The target was a beta/gamma crystallin 'Greek key' domain-containing protein from teleost fish.

Target sequence: MGTPRTSLNIIFYEDRNFMGRHYECMSDCADMHSYLSRCHSCRVESGCFMVYDRPNYMGNQYFFRRGEYADYMSMMDCIRSCRMIPMYRGSYRLRIYERENFGGQMYELMDDCDSIMDHYRMSDCMSCHVMDGHWLMYEQPHYRGRMMYLRPGEYRSFREMGYGGTRFMSMRRMVDM

Starting minibinder sequence: EKLTKEEALDVLKKAEEIFNGGPQDDLEELIKDKDFENADDLVEFAKKEFGEEFAKFVKKMLK

Predicted complex (target, then binder):
């Protein structure tokens, strides 16, 4: 691979088993259909990627580590967007809020939480501010239910992210990338 | 169709990686005393242990 040596890439192919035309993504792709009319296999040659079944990083999310995905339609409907998950070495800080728009009780986490009810007596996280690090949020305690990958930023509501009203009850840091 | 423990473990490990964003549980310990007569048994186990959405994903993998 050329420069940079920390280049992260995922290669999408039109057909199963890495056949047909291909498109190489080395960062984020908001709409796969801008490059391929169909996409049925991919390779993650370096790094990790979050893949989404809707454009613009919406819908269900799936974690693709380095490897080959010869026929991912057997596991999901489609991949329409993807985000590169960068290697991160630093602190982790997350503020969770009981209601949307940073409303209600707030708690600041610097570590994984397998149940916000057990640790903070909070039933749901409906908004959050990711201060540092990259996080996985889960619909149910103990990292169960659908996950959502969050980068540093403000998340006043999760509803617009493509699968209806979303609230989280556990979360963990994305470490060891 | 009948699943070996090795096949069931492989399916669950892949699902945990892709659907849950990496390993979370000691899957070998969880299934050490379980037998799976068919794919439906594994899906039902997955539903009971990891919830409905995870089980739906496992079901897709077994098709």
């Amino acid at each position: 691979m050329g420069t940079p040596r920390t280049s992260l890439n995922i290669i999408f192919y039109e057909d199963r088993n890495f056949m047909g035309r291909h498109y190489e993504c080395m960062s984020d792709c908001a709409d796969m259909h801008s490059y391929l009319s169909r996409c049925h296999s991919c390779r993650v040659e370096s790094g990790c990627f979050m893949v989404y079944d809707r454009p613009n990083y919406m819908g269900n999310q799936y974690f693709f580590r380095r490897g080959e995905y010869a026929d991912y339609m057997s596991m999901m409907d489609c991949i329409r967007s993807c985000r590169m998950i960068p290697m991160y070495r630093g602190s982790y800080r997350l503020r969770i809020y009981e209601r949307e728009n940073f409303g209600g009780q707030m708690y600041e986490l610097m570590d994984d939480c397998d149940s916000i009810m057990d640790h903070y007596r909070m039933s749901d996280c409906m908004s959050c501010h990711v201060m540092d690090g990259h996080w996985l949020m889960y619909e149910q305690p103990h990292y169960r239910g659908r996950m959502m990958y969050l980068r540093p930023g403000e998340y006043r509501s999760f509803r617009e992210m493509g699968y209806g009203g979303t609230r989280f009850m556990s979360m963990r840091r994305m470490v060891d990338m | 169709e009948k699943l070996t423990k090795e096949e069931a473990l492989d399916v669950l490990k892949k699902a945990e990686e892709i659907f849950n964003g990496g390993p979370q549980d000691d899957l070998e310990e969880l299934i050490k005393d379980k037998d799976f007569e068919n794919a439906d048994d594994l899906v039902e186990f997955a539903k009971k242990e990891f919830g409905e959405e995870f089980a739906k994903f496992v079901k897709k993998m077994l098709k």

All structures and outcomes described here came from computation, and none was measured by experiment.

The first mutant was F50→N, in the binder's helix 3, where the phenylalanine lay against the target's R144. Predicted affinity rose, and this became the running best. Asparagine kept that contact and added a hydrogen bond to the backbone of the target's G145, as did the binder's N20. A small amide probably suited this loop's exposed backbone better than an aromatic ring.

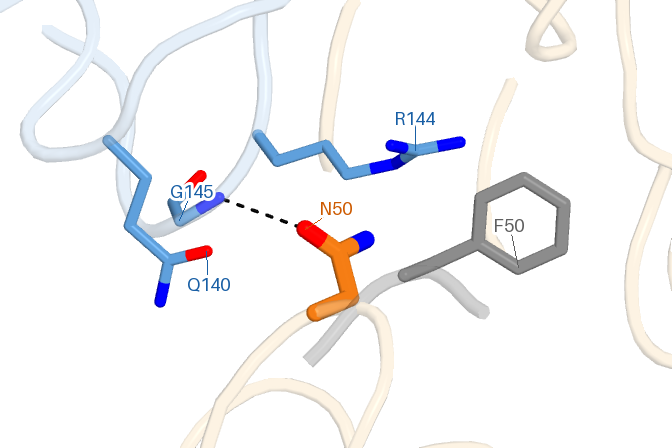
F50→N beside the target's Q140, R144 and G145, with the old side chain gray, the new one orange and target residues blue. Here and below, any dashes link polar atoms that lie close in one sampled model; some don't hold up in repeat predictions, and the text doesn't count them.

K34→L replaced a binder loop lysine that had no steady contact with the target. The swap was predicted to be harmless but brought no gain, and was not kept. Leucine found no partner either, so the change in charge probably lay too far from the interface to matter.

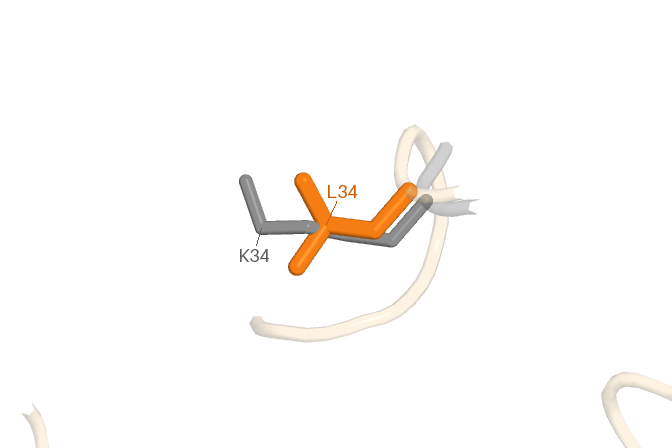
K34→L, with no target residue near enough to be drawn.

In helix 1, E17→A removed a glutamate that formed a salt bridge with the target's R65. Predicted affinity was about the same, and the running best stood. Alanine only grazed the target's F63. The salt bridge was apparently dispensable, perhaps because water competes well for exposed charges.

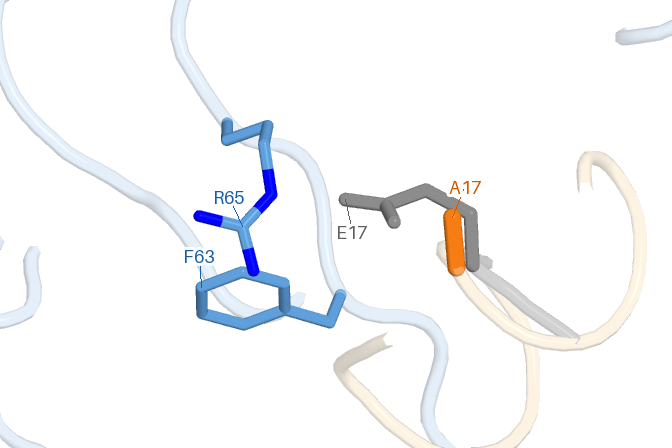
E17→A near the target's F63 and R65.

E49→D/K60→R made a conservative swap in each of helices 3 and 4. E49 had brushed the target's Q140 and R144, while K60 lay on its M75 and M76 and paired with D77. This mutant was predicted to bind better, and both swaps joined N50 in the running best. D49 formed a salt bridge with the target's R144. R60 retained the lysine's contacts, reached the target's S74 and hydrogen-bonded to the backbone of M73 and M76, as arginine's broad guanidinium group allows. Either swap, or both, could have supplied the gain.

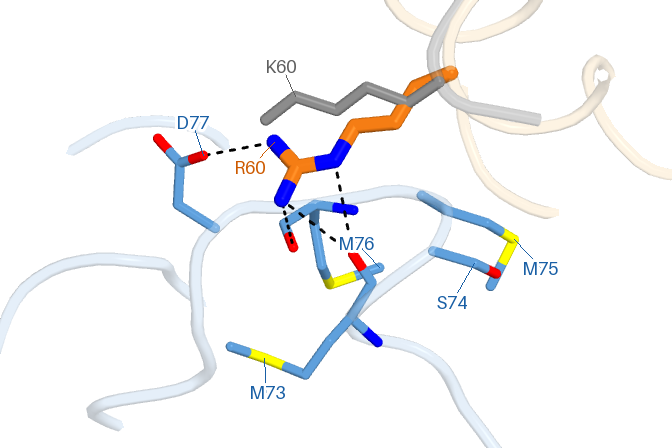
K60→R beside the target's M73 through D77.

F19→Y/R60→N altered a helix 1 ring resting on the target's R146, along with the arginine that spanned its M73 to D77. Predicted affinity fell. Tyrosine still rested on R146, but the binder's N60 touched only the target's M75. Loss of the arginine's hydrogen bonds and salt bridge was the likelier cause, although the swaps were not tested separately.

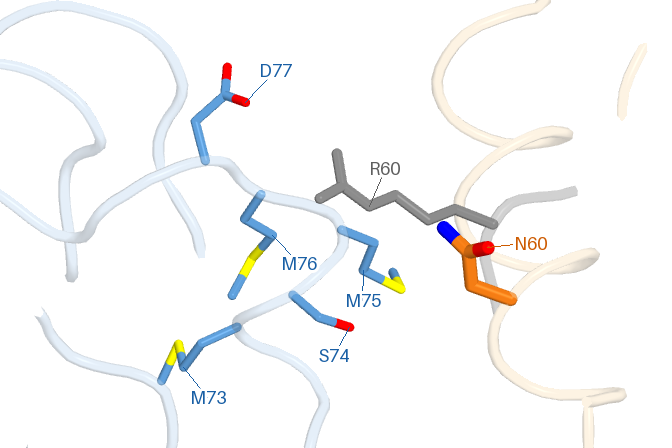
R60→N beside the target's M73 through D77.

E53→H changed a helix 4 residue that leaned on the target's R146. Binding was predicted to be essentially unchanged, and glutamate stayed. Histidine made the same contact, suggesting that a negative charge was not required there.

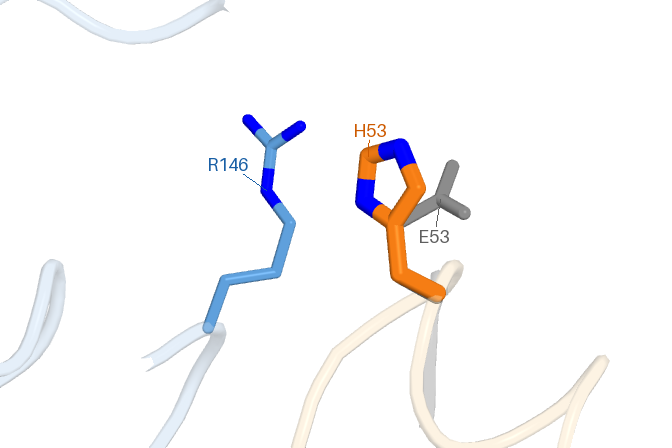
E53→H beside the target's R146.

F19→W/R60→M again replaced the ring on the target's R146 and the arginine paired with its D77. The combination was predicted to be harmful. Tryptophan added contact with the target's Y62 and a hydrogen bond to the G145 backbone. Methionine, however, touched only the target's S74, and the binder's M61 lost contact with M75. Length without arginine's polar tip was probably insufficient, though the larger ring may also have had a cost.

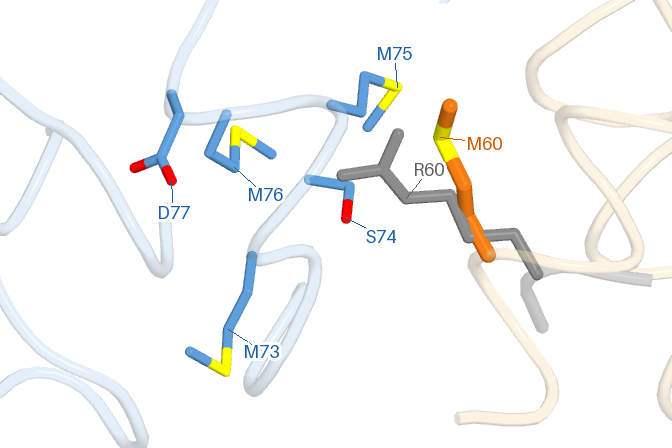
R60→M beside the target's M73 through D77.

The mutant I18→P/N20→D involved the end of helix 1. I18 nestled among the target's Y62, F64, Y69 and M75 and formed a backbone-to-backbone hydrogen bond with F63. N20 bonded through its backbone to the target's Y138 and R172, and also to the G145 backbone. Predicted affinity fell sharply, and no reliable binding arrangement emerged, so new contacts could not be assigned. Proline lacks a backbone NH and distorts helices, which made it a plausible cause, but aspartate could have contributed.

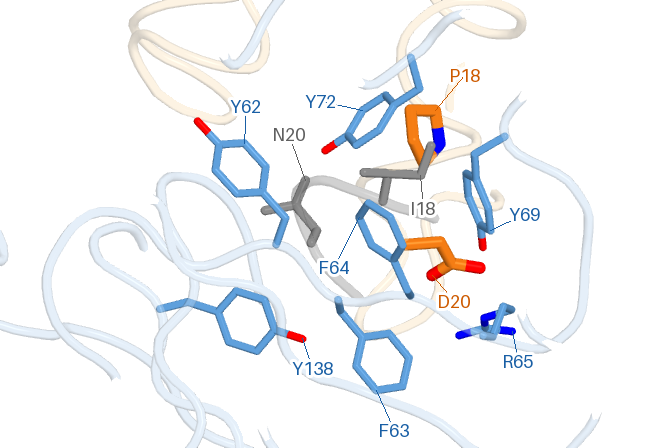
I18→P/N20→D with the target's Y62 through R65, Y69, Y72 and Y138.

D49→T replaced the helix 3 aspartate paired with the target's R144. It was predicted to bind worse. Threonine merely skimmed the target's Q140 and R144, and the binder's Q24 lost its hydrogen bond to R144. The binder's E16 picked up a salt bridge there, apparently without compensating. Since the original glutamate had also made little contact, both the charge and the length of aspartate seemed to matter.

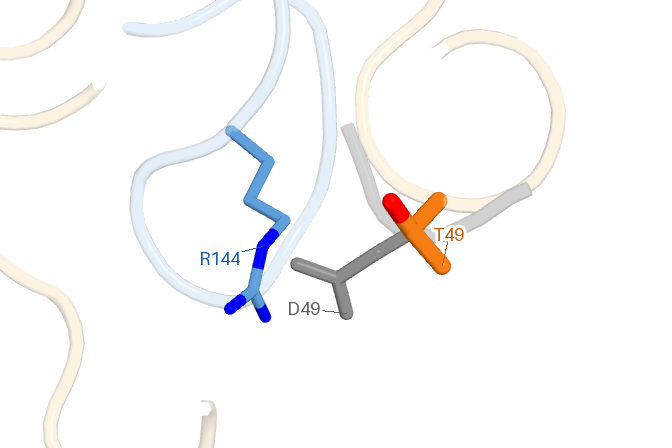
D49→T beside the target's R144.

G22→A added a methyl group to a binder loop residue at the fringe of the target's R172. The prediction was neutral, and glycine was retained. Alanine made equally faint contact, so there seemed to be room for a small side chain but little for it to gain.

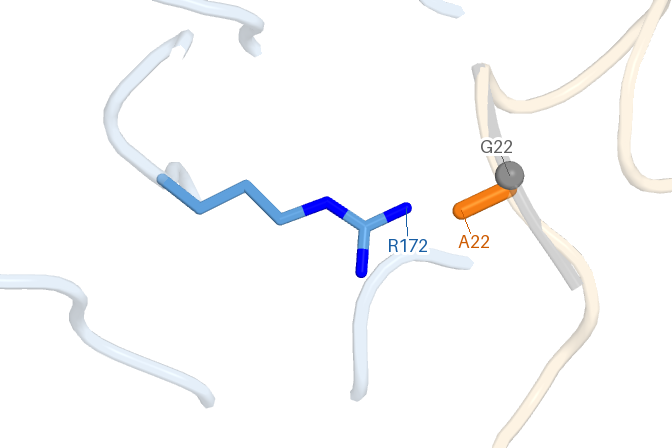
G22→A near the target's R172.

L30→F/N50→L changed a helix 2 leucine that just reached the target's R144, and the asparagine that lay on R144 and bonded to G145. The mutant was predicted to bind worse. F30 had no steady partner, and L50 only brushed R144. The binder's N20 and Q24 also lost hydrogen bonds to that target loop. Leucine cannot make asparagine's side-chain hydrogen bond, a likely source of the loss, although F30 may have shared responsibility.

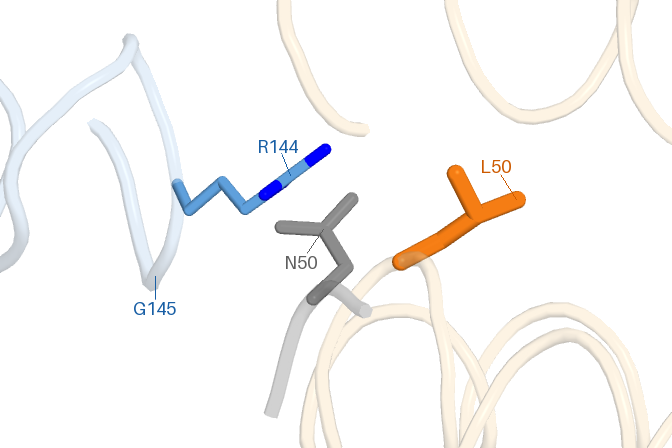
N50→L beside the target's R144 and G145.

G21→L/G22→Y put large side chains into the loop after helix 1. G21 had lightly touched the target's F63, L136, M147 and R172, and G22 only R172. Predicted affinity dropped steeply. L21 did pack against the target's F63 and L136, while Y22 met L136 and R172 and bonded to the V175 backbone. Yet the binder's Q24 and D26 lost their polar links to the target's Y143 and R144. The added bulk may have displaced the loop, or removed backbone shapes that glycine permits.

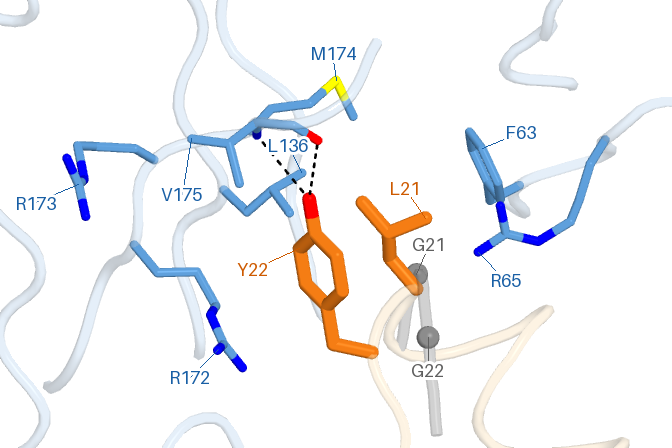
G21→L/G22→Y with the target's F63, R65, L136 and R172 through V175.

In E17→L/L30→F, the glutamate had been touching the target's F63 and pairing with R65, while the leucine had grazed R144. These swaps were predicted to be harmful together. L17 made only faint contact, F30 had no steady contact, and the binder's D26 lost its salt bridge to the target's R144. Because alanine had been tolerated at 17, lost charge alone was a poor explanation. F30 might have disturbed the binder's own packing, but its effect was never isolated.

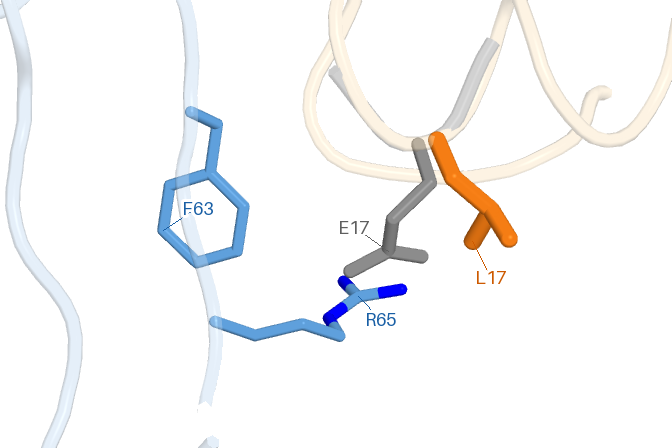
E17→L near the target's F63 and R65.

E17→G/I18→T replaced neighbors in helix 1, the glutamate paired with the target's R65 and the isoleucine set among its Y62, F64, Y69 and M75. Predicted affinity declined. G17 made little contact. T18 preserved the backbone bond to the target's F63 and still touched Y62 and F64, but no longer reached Y69 or M75. The smaller, more polar threonine probably filled this hydrophobic patch less well, and glycine may have loosened the helix.

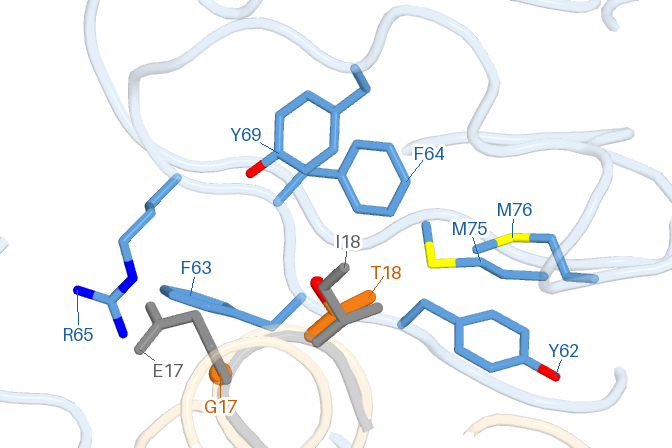
E17→G/I18→T with the target's Y62 through R65, Y69, M75 and M76.

Q24→A/D26→E concerned two residues in the binder's first loop. Q24 hydrogen-bonded to the target's R144 and Y143 backbone, and D26 formed a salt bridge with R144. This mutant was predicted to bind worse. Neither replacement held a steady contact. Alanine had no polar side chain to offer, and glutamate kept the charge but presumably placed it less well. The separate costs remained unknown.

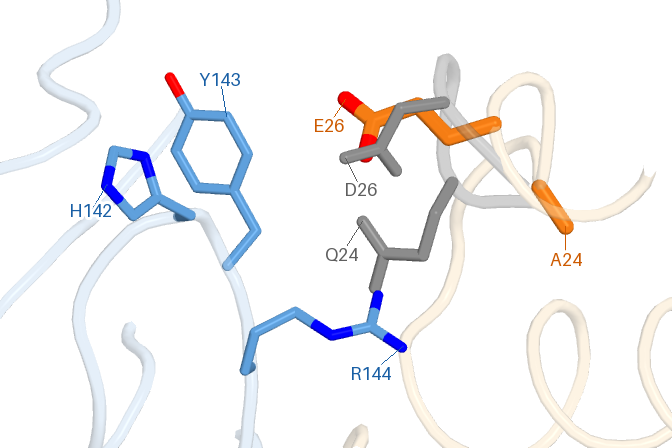
Q24→A/D26→E beside the target's H142, Y143 and R144.

E17→D shortened the helix 1 acid that touched the target's F63 and paired with R65. It was predicted to be harmless, with no advantage, so the running best was unchanged. Aspartate kept the salt bridge but gave up the F63 contact. Like the alanine result, this suggested that position 17 contributed little.

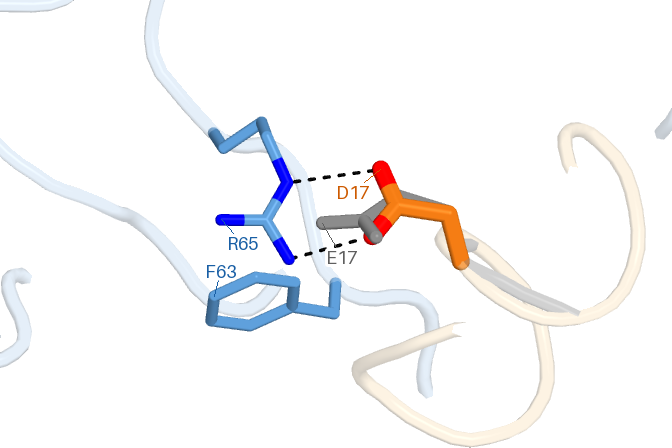
E17→D beside the target's F63 and R65.

G21→E/F57→M replaced the loop glycine bordering the target's F63, L136, M147 and R172, and a helix 4 ring lying on its Y62 and M75. The pair was predicted to be very harmful. E21 nevertheless packed into that site and formed salt bridges with the target's R65 and R172, while M57 kept the ring's partners. The binder's Q24 lost its bond to the target's Y143, but the contacts did not explain so large a fall. As with L21, a loop that needed glycine was one possibility, and poorer packing by methionine was another.

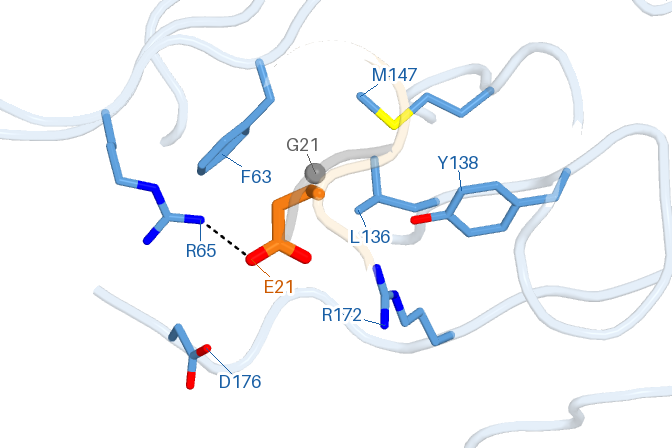
G21→E with the target's F63, R65, L136, Y138, M147, R172 and D176.

N50→F restored the starting residue in place of the asparagine that touched the target's R144 and bonded to G145. Predicted affinity fell. Phenylalanine still lay on R144, but the bonds from binder positions 50 and 20 to the target's G145 disappeared, as did D26's salt bridge to R144. This single swap supported the inference that asparagine helped organize the polar contacts around that loop.

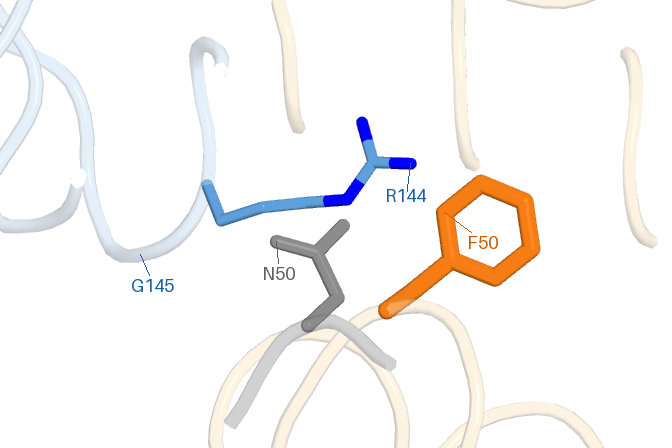
N50→F beside the target's R144 and G145.

The best design overall carried E49→D/F50→N/K60→R. It was predicted to bind far better than the starting design, and its interface was modelled with confidence.

Final sequence: EKLTKEEALDVLKKAEEIFNGGPQDDLEELIKDKDFENADDLVEFAKKDNGEEFAKFVKRMLK

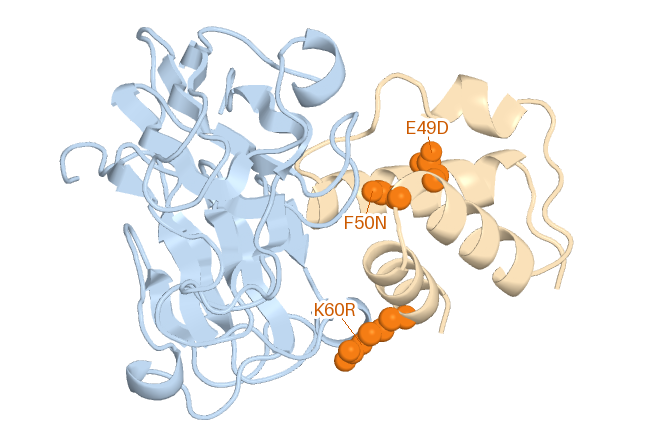
The whole final complex, with the target pale blue, the binder pale orange and the side chains that differ from the start as orange spheres.

For this target, the predictions favored a hydrophobic core flanked by well-placed polar groups. The binder's I18, F57 and M61 covered the target's patch of Y62, F64, Y69 and M75, with the backbone of I18 bonded to F63. Around the target's Y143 to G145, the favored binder residues were a short acid at 49 and asparagine at 50, supported by N20, Q24 and D26, while F19 rested on the target's R146. At the target's M73 to D77, arginine at binder position 60 offered both positive charge and hydrogen bonds to backbone. Binder positions 17, 22, 34 and 53 tolerated the swaps tested there singly.

The predictions argued against hydrophobic residues at binder position 50 and against removing the acid at 49. On the less certain evidence of paired swaps, they also disfavored replacing G21 or R60, proline or threonine at 18, phenylalanine at 30, and disturbing Q24 and D26. Extra contacts did not ensure higher predicted affinity, particularly when they came at the expense of the polar network around the target's R144.